Engineer: How does a minibinder fill a greasy cavity while satisfying its polar, charged rim? The target is the outer-membrane lipoprotein carrier protein from an unclassified Oleiphilus.

Target sequence: MYRFIFFSVLSLFTCSVYSAPETQGSALDELVESLNRIKTLSATFVQYSVDQRGARIQESKGELKADRAGKFFWRTYEPLEQIVISDGKEVTVYDPDLEQATIQAVGSQVQTTPAILFSGDTQKIGQLFEVEMAWFEPSIRQFTLKPKSEESLFEGLKLRFSGSNVSELRITDALGQESTMSFIQSQVNLELPSNTFTPELPEGTDIIRDVQIPGS

Starting binder: RRRRRRRRERNDALVFVVKYMYNTFGGDDNVIIFVLVFSILYTIIERLFDNDDDDLLLLFLSRLR

Predicted structure:
Amino acid sequence: MYRFIFFSVLSLFTCSVYSAPETQGSALDELVESLNRIKTLSATFVQYSVDQRGARIQESKGELKADRAGKFFWRTYEPLEQIVISDGKEVTVYDPDLEQATIQAVGSQVQTTPAILFSGDTQKIGQLFEVEMAWFEPSIRQFTLKPKSEESLFEGLKLRFSGSNVSELRITDALGQESTMSFIQSQVNLELPSNTFTPELPEGTDIIRDVQIPGS
Amino acid sequence: RRRRRRRRERNDALVFVVKYMYNTFGGDDNVIIFVLVFSILYTIIERLFDNDDDDLLLLFLSRLR
């Protein structure tokens, strides 16, 4: 009776030897190479968030542009118009409806490079994240990044590339909220006009340099 | 009146987020990493302001310092 059971167990062990998924080192190298290819980004986006039960709690639409040296432009159209611009020296948060802009210096040197989480050093990225890659379609790669620290601001990231273009970012934060940002008509490595990251505020805009924390 | 003050507070919180990013990653970070980190922090800020949860908002902002 017991002798017939042993043959079934042996067959299961041979199958497990061949199930070697993608190695973290290979996924990490592919991620770093894909990130380093992108020097500029221009896209429109649609973003929505769901709570832990899957109920929709937030939706927004906007556009973003980014360049080297921390230059960055972020504009939401809905539900509220808001513009965040940095030229690497100052950040401006412009609210057109309030006719107000909040402006602060962000750093003393643009070329200063601290130890960067994703600076193309595969060893540093691998020290902070577990990285996996999967193919969803012949031209769509998805990277899953899980922070090794339990004190991270987020539980996980998923990043999709469609060819060379970034197409989707999915974020699971520490509160269990999932946010999906879809990049529409993304264009990488196009030269951006020199004034892209210079705020141009209408006459009569109130300039605020005293930043206040809510509830203080 | 409360909505105008709350929007100003949200704008101020976004300034702190960007300053945190430059202090942590510098201005020469990879373009995509900068966008990813800002997207995460923006999403958290919007959530906290939409829920009107000042205690959790202050806790979150204190961890950025």
């Amino acid at each position: 009776m017991y002798r017939f059971i042993f043959f079934s167990v042996l067959s299961l062990f041979t199958c497990s030897v061949y199930s070697a998924p993608e190695t973290q080192g290979s996924a990490l190298d592919e991620l770093v190479e894909s990130l380093n290819r992108i020097k500029t980004l221009s896209a429109t986006f649609v973003q929505y968030s769901v709570d832990q039960r899957g109920a929709r709690i937030q939706e927004s639409k906007g556009e973003l542009k980014a360049d080297r040296a921390g230059k960055f432009f972020w504009r939401t159209y809905e539900p509220l118009e808001q513009i965040v611009i940095s030229d690497g020296k100052e950040v401006t948060v412009y609210d057109p409806d309030l006719e107000q802009a909040t402006i602060q210096a962000v750093g003393s040197q643009v070329q200063t490079t601290p130890a960067i989480l994703f600076s193309g050093d595969t060893q540093k990225i691998g020290q902070l994240f577990e990285v996996e890659m999967a193919w969803f379609e012949p031209s769509i790669r998805q990277f899953t990044l899980k922070p090794k620290s339990e004190e991270s601001l987020f539980e996980g990231l998923k990043l999709r590339f469609s060819g060379s273009n970034v197409s989707e970012l999915r974020i699971t934060d520490a509160l269990g909220q999932e946010s999906t940002m879809s990049f529409i008509q993304s264009q990488v490595n196009l030269e951006l006009p020199s004034n892209t990251f210079t705020p141009e505020l209408p006459e009569g805009t109130d300039i605020i340099r005293d930043v206040q924390i809510p509830g203080s | 009146r409360r909505r105008r003050r709350r929007r100003r507070e949200r704008n101020d919180a976004l300034v702190f987020v960007v300053k945190y990013m430059y202090n942590t990653f510098g201005g020469d970070d990879n373009v995509i990493i900068f966008v990813l980190v800002f997207s995460i922090l923006y999403t958290i800020i919007e959530r906290l302001f939409d829920n009107d949860d000042d205690d959790l908002l202050l806790l979150f902002l204190s961890r950025l310092r």

Analyst: The binder lays its first helix across the target's strands and sets its second among hydrophobic side chains. All structures and binding outcomes here are computed, and none comes from an assay.

Engineer: Take mutated residues as the binder's and their partners as the target's. What do R4K, D28N and F34L do?

Analyst: Arg4 touches Leu98, Asp28 grazes Ala69 and Gly70, and Phe34 meets Phe72. Predicted binding is unchanged. Lys4 keeps Leu98 and Leu34 shifts to Gly70, while binder Met21 and Tyr22 cover Phe72, perhaps compensating.

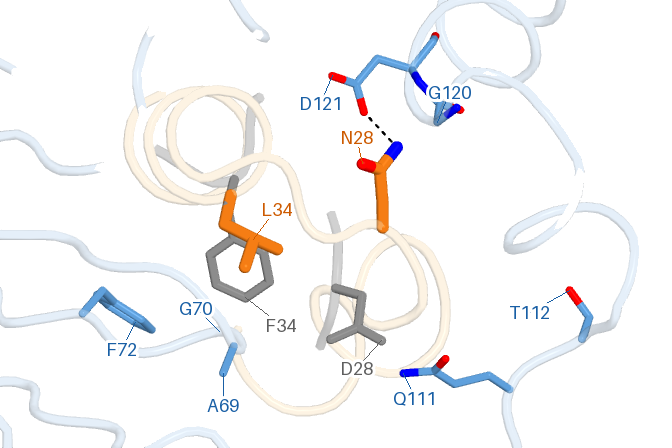
D28N and F34L near target Gly70, Phe72 and Gly120, with old side chains gray, new ones orange and target residues blue. Here and below, any dashes link polar atoms that lie close in one sampled model; a bond that most other predictions lack is treated as absent in the text.

Engineer: Back on the starting binder, R7H, G27R and F49Y?

Analyst: Arg7 forms salt bridges with Asp95 and Asp97, Gly27 makes backbone hydrogen bonds with Ala69 and Gly70, and Phe49 touches Pro214. The candidate is predicted to be neutral. His7 hydrogen-bonds to Asp95, and new bonds elsewhere may offset those lost.

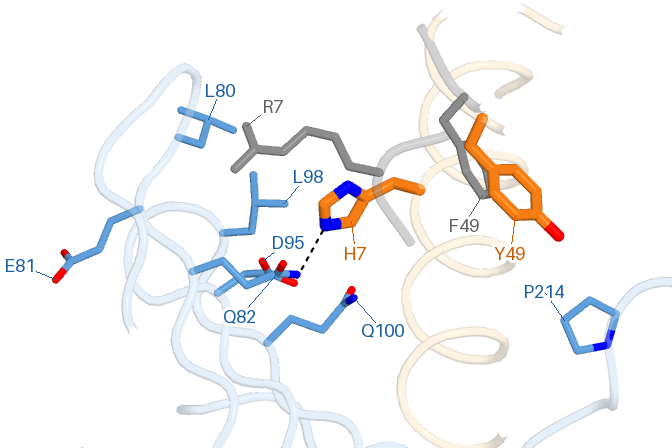
R7H and F49Y with target Asp95, Leu98 and Pro214.

Engineer: T24D, S39I and L57M?

Analyst: Thr24 skims Pro114, Ser39 meets Met181, and Leu57 meets Pro214. Predicted binding holds level. Asp24 reaches Phe118 and Ile39 adds Trp74, Leu169 and Phe183, but the binder's loop loses hydrogen bonds, possibly cancelling any benefit.

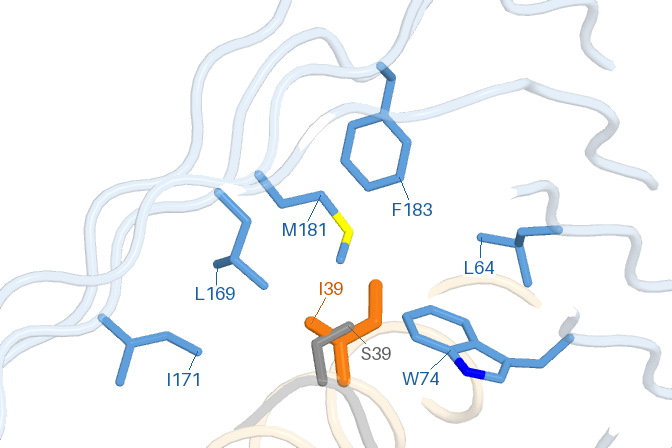
S39I among target Trp74, Leu169, Met181 and Phe183.

Engineer: L14T, I32M and L36I?

Analyst: Leu14 rests on Val93, Ile32 on Leu35 and Ile38, and Leu36 on Leu159 and Leu169. This candidate is predicted to strengthen binding and becomes the working design. Thr14 hydrogen-bonds to Gln82, Met32 extends to Val166, and Ile36 trades Leu169 for Phe118. A polar partner for glutamine and a longer hydrophobic reach may both help, though neither is isolated.

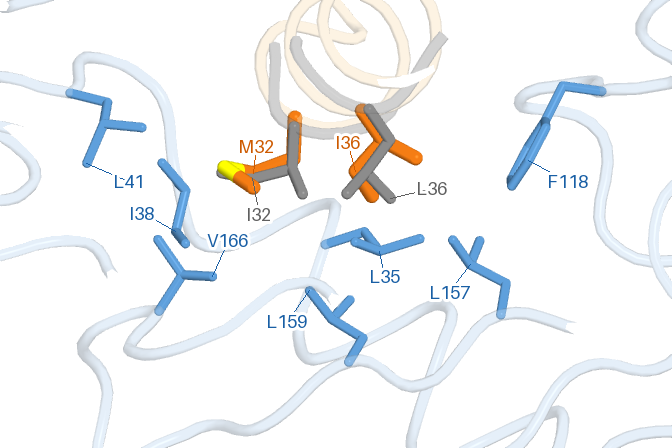
I32M and L36I with target Leu35, Phe118, Leu159 and Val166.

Engineer: From there, G27Y, V31Y and R65N?

Analyst: Gly27 bonds to Gly70, Val31 nestles among Lys39, Ala66, Asp67 and Arg68, and Arg65 grazes Gln111. The result is a large predicted loss. Tyr27 touches Gly70 without the backbone bond, and Tyr31 loses Lys39 and Arg68, suggesting that bulky rings fit this turn poorly.

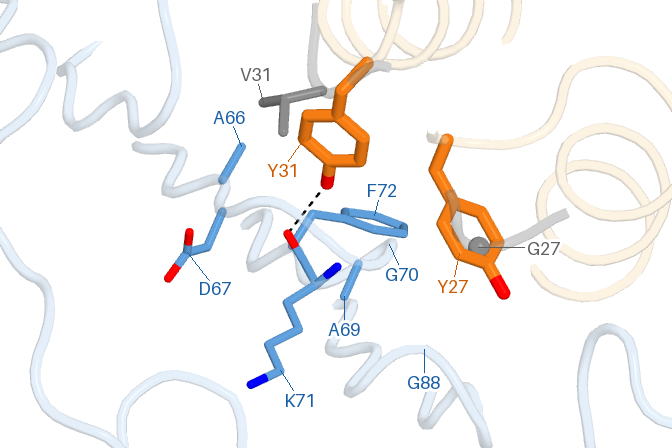
V31Y and G27Y beside target Ala66, Asp67, Ala69 and Gly70.

Engineer: N23K and N30D?

Analyst: In the working design, Asn23 only brushes Gly107 and its neighbours, and Asn30 brushes Asn36 and Gly120. Predicted binding is unchanged. Lys23 has no lasting partner and Asp30 meets Ser119, so little seems to be exchanged.

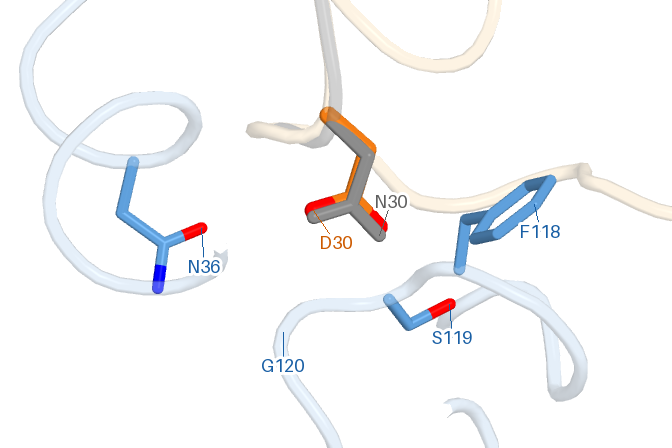
N30D near target Asn36, Ser119 and Gly120.

Engineer: R10F, I40E and R63I?

Analyst: Arg10 lies against Leu80 and Gln82, Ile40 against Phe154, Leu157 and Ile171, and Arg63 bonds to Glu151's backbone. The set is predicted to be neutral. Phe10 keeps both partners. Glu40 loses Leu157 and approaches the like-charged Asp173, a cost that Ile63 may balance by touching Leu153 and Phe154.

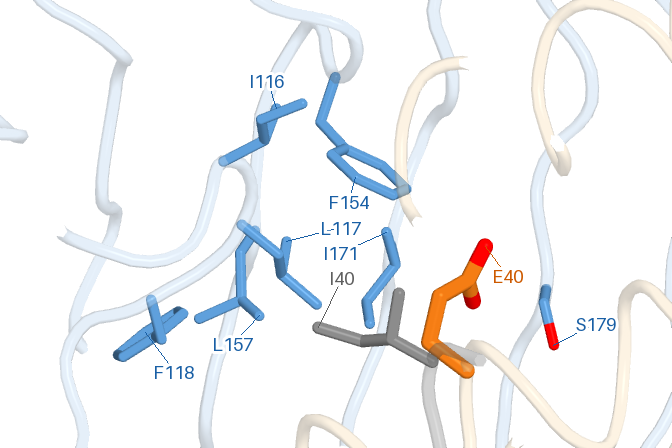
I40E with target Phe154, Leu157 and Ile171.

Engineer: N23Q, F38Y and L64M?

Analyst: Phe38 sits against Phe72, Trp74 and Val84, while Asn23 and Leu64 make little or no contact. Predicted binding stays about the same. Tyr38 loses Val84 but retains both aromatic partners, which may suffice.

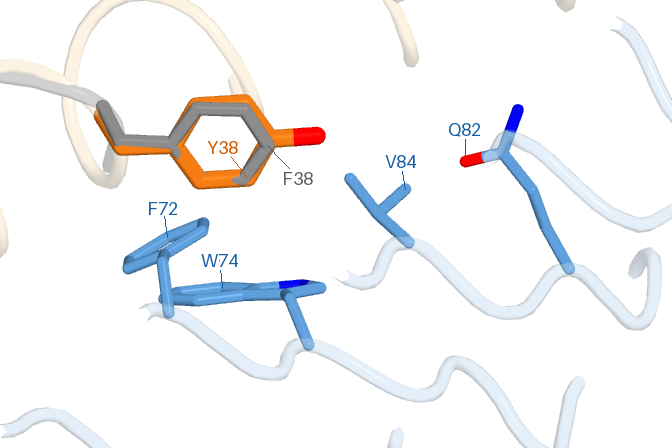
F38Y with target Phe72, Trp74 and Val84.

Engineer: R10F with D29G?

Analyst: Arg10 touches Leu80 and Gln82, and Asp29 grazes Arg68 and Ala69. Predicted binding is improved, and both mutations join the working design. Phe10 keeps the same partners and Gly29 skims Gly120, while binder Asn30 gains a backbone bond to Gly120. Glycine may let the loop settle. R10F's earlier neutral showing fits that idea, but it came with other mutations.

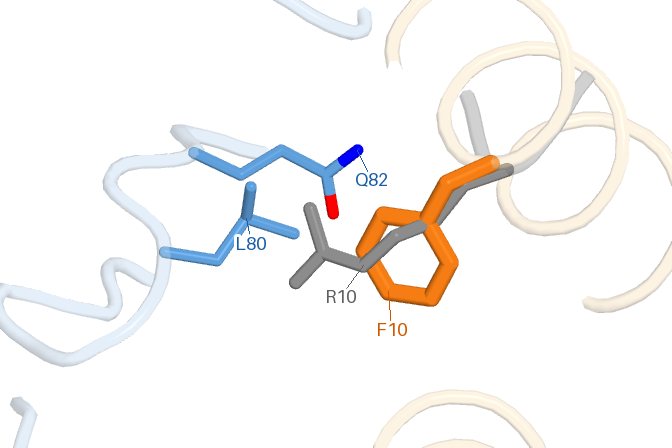
R10F beside target Leu80 and Gln82.

Engineer: D12A and V31G?

Analyst: Asp12 rests on Val211, and Val31 on Lys39 and Ala66 through Arg68. The pair is predicted to weaken binding sharply. Both smaller residues scarcely reach the target, so lost packing is the likely cause.

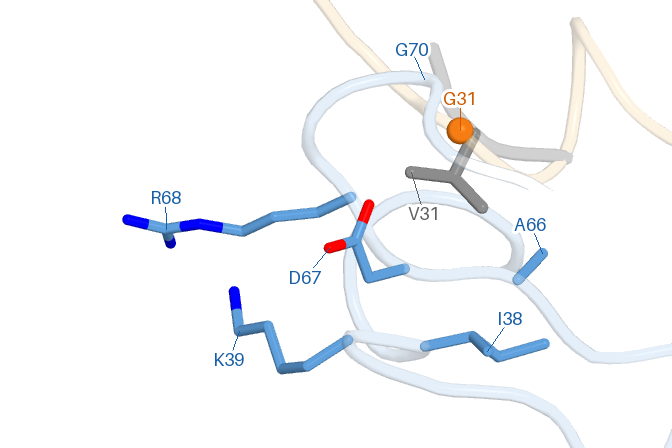
V31G near target Lys39, Ala66, Asp67 and Arg68.

Engineer: And V31G with N51Q and L64M?

Analyst: Val31 fills that same niche, Asn51 grazes Ile57, and Leu64 grazes Leu153. Predicted binding is reduced. Gly31 makes a backbone bond with Arg68, which apparently cannot replace valine's packing. The other two remain peripheral.

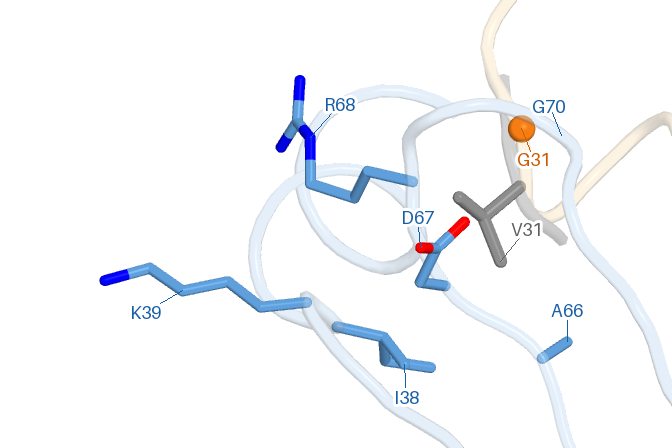
V31G with target Ala66, Asp67 and Arg68.

Engineer: N30Q, V35L and F38Y?

Analyst: Asn30 now hydrogen-bonds to target Leu35, Asn36 and Gly120. Binder Val35 touches Leu41 and Leu64, and Phe38 meets its aromatic partners and Val84. This is predicted to be strongly deleterious. Gln30 keeps only Asn36, the new leucine trades Leu64 for Ala66, and Tyr38 loses Val84. Since F38Y appears in a neutral candidate, the other two are likelier causes.

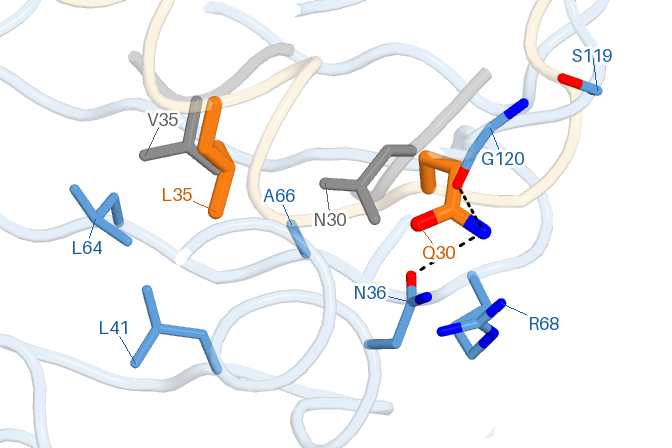
N30Q and V35L with target Asn36, Leu41, Leu64 and Ala66.

Engineer: M32W, I33H and I40L?

Analyst: Met32 contacts Leu35, Ile38, Leu41 and Val166; Ile33 covers Phe118 through Gly120 and Thr122; Ile40 meets Phe154, Leu157 and Ile171. There is a predicted loss. Trp32 adds Phe183, but His33 disengages and Leu40 loses Leu157. The more polar histidine may unseat the neighbouring loop, although tryptophan's bulk could contribute.

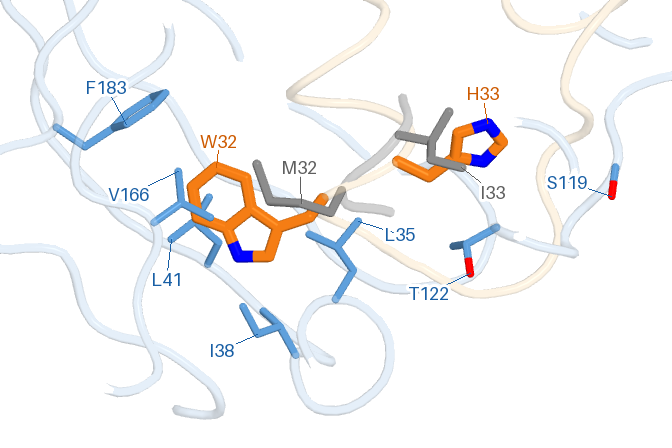
M32W and I33H with target Leu35, Ser119, Thr122 and Phe183.

Engineer: S39Q, R63E and R65Y?

Analyst: Ser39 touches Trp74 and Met181, Arg63 engages Glu151 and Leu153, and Arg65 skims Ser216. These are predicted to weaken binding. Gln39 adds Leu169 and Ile171, Glu63 loses contact, and Tyr65 stays marginal. Placing an amide among hydrophobic residues, or an acid near Glu151, could explain it.

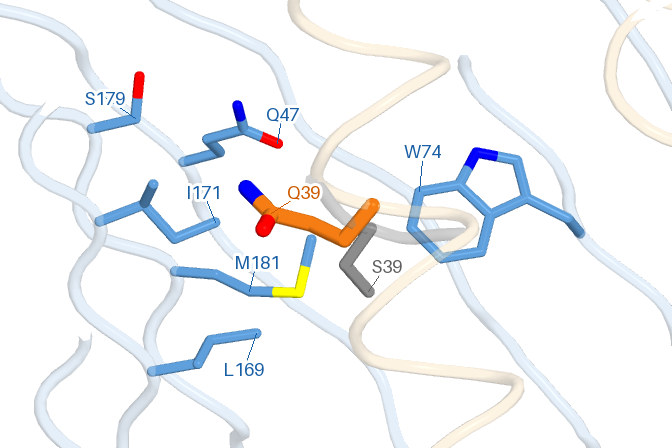
S39Q among target Trp74, Leu169, Ile171 and Met181.

Engineer: N23Y, G27R and F38Y?

Analyst: Asn23 brushes Val110, Gly27 bonds to Ala69 and Gly70, and Phe38 meets Phe72, Trp74 and Val84. Predicted binding is reduced. Tyr23 bonds to Val110's backbone and Arg27 adds Gly88, gains that do not explain the result. Tyr38 loses Val84, and binder Ser39 and Tyr42 leave Trp74, perhaps reflecting a shifted second helix.

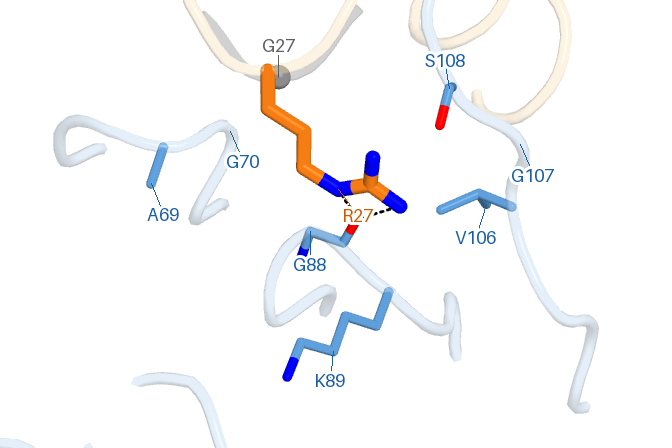
G27R beside target Ala69, Gly70 and Gly88.

Engineer: F38V and L41V?

Analyst: Phe38 has those same partners, while binder Leu41 has no consistent one. The predicted loss is large. Val38 retains only Trp74, so removing the ring probably leaves a gap. Val41 still lacks a partner but might affect the helix itself.

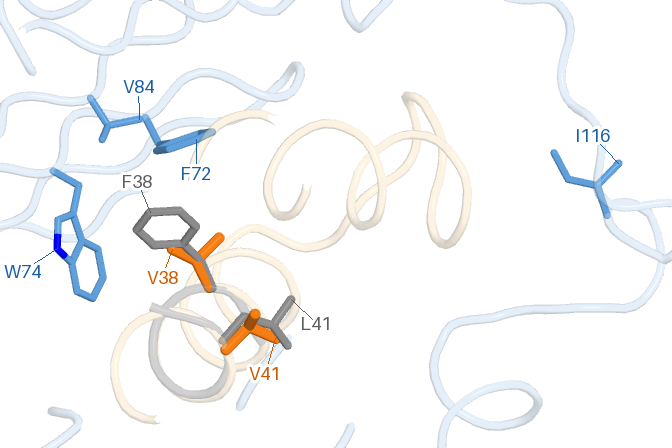
F38V and L41V with target Phe72, Trp74 and Val84.

Engineer: Which design is best overall?

Analyst: The one carrying R10F, L14T, D29G, I32M and L36I, with a confidently modelled interface and a large predicted gain over the start.

Final binder: RRRRRRRREFNDATVFVVKYMYNTFGGDGNVMIFVIVFSILYTIIERLFDNDDDDLLLLFLSRLR

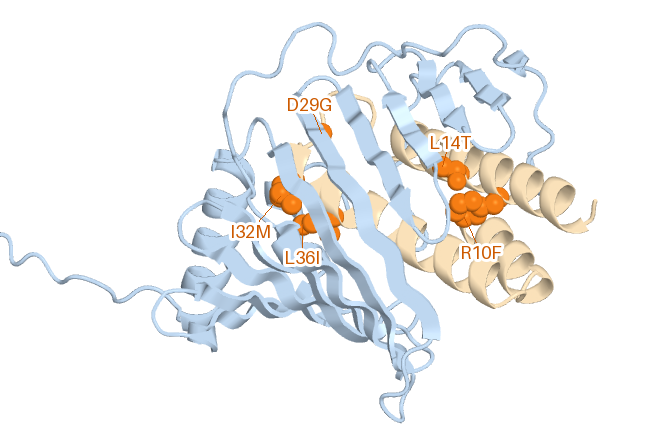
The final complex, with the target pale blue, the binder pale orange and side chains that differ from the start as orange spheres.

Engineer: What does this target want from a binder?

Analyst: The predictions favor a hydrophobic second helix. On the binder, that means compact Val31 and Val35, flexible Met32, aliphatic Ile33 and Ile36, and an aromatic ring at position 38 against target Phe72 and Trp74. Along the first helix they favor polar matches, with binder Asn11 and Thr14 bonding to target Gln82 and binder Arg7 pairing with target Asp95 and Asp97, though histidine seems tolerated at 7. In the binder's loop they favor Gly27, Gly29 and Asn30, which allow backbone hydrogen bonding.

They disfavor glycine or tyrosine at 31 and a small residue at 38. More tentatively, avoid lengthening 30 and 35, histidine at 33, glutamine at 39 and an acid at 63. All these lessons are inferred from mutations made in groups.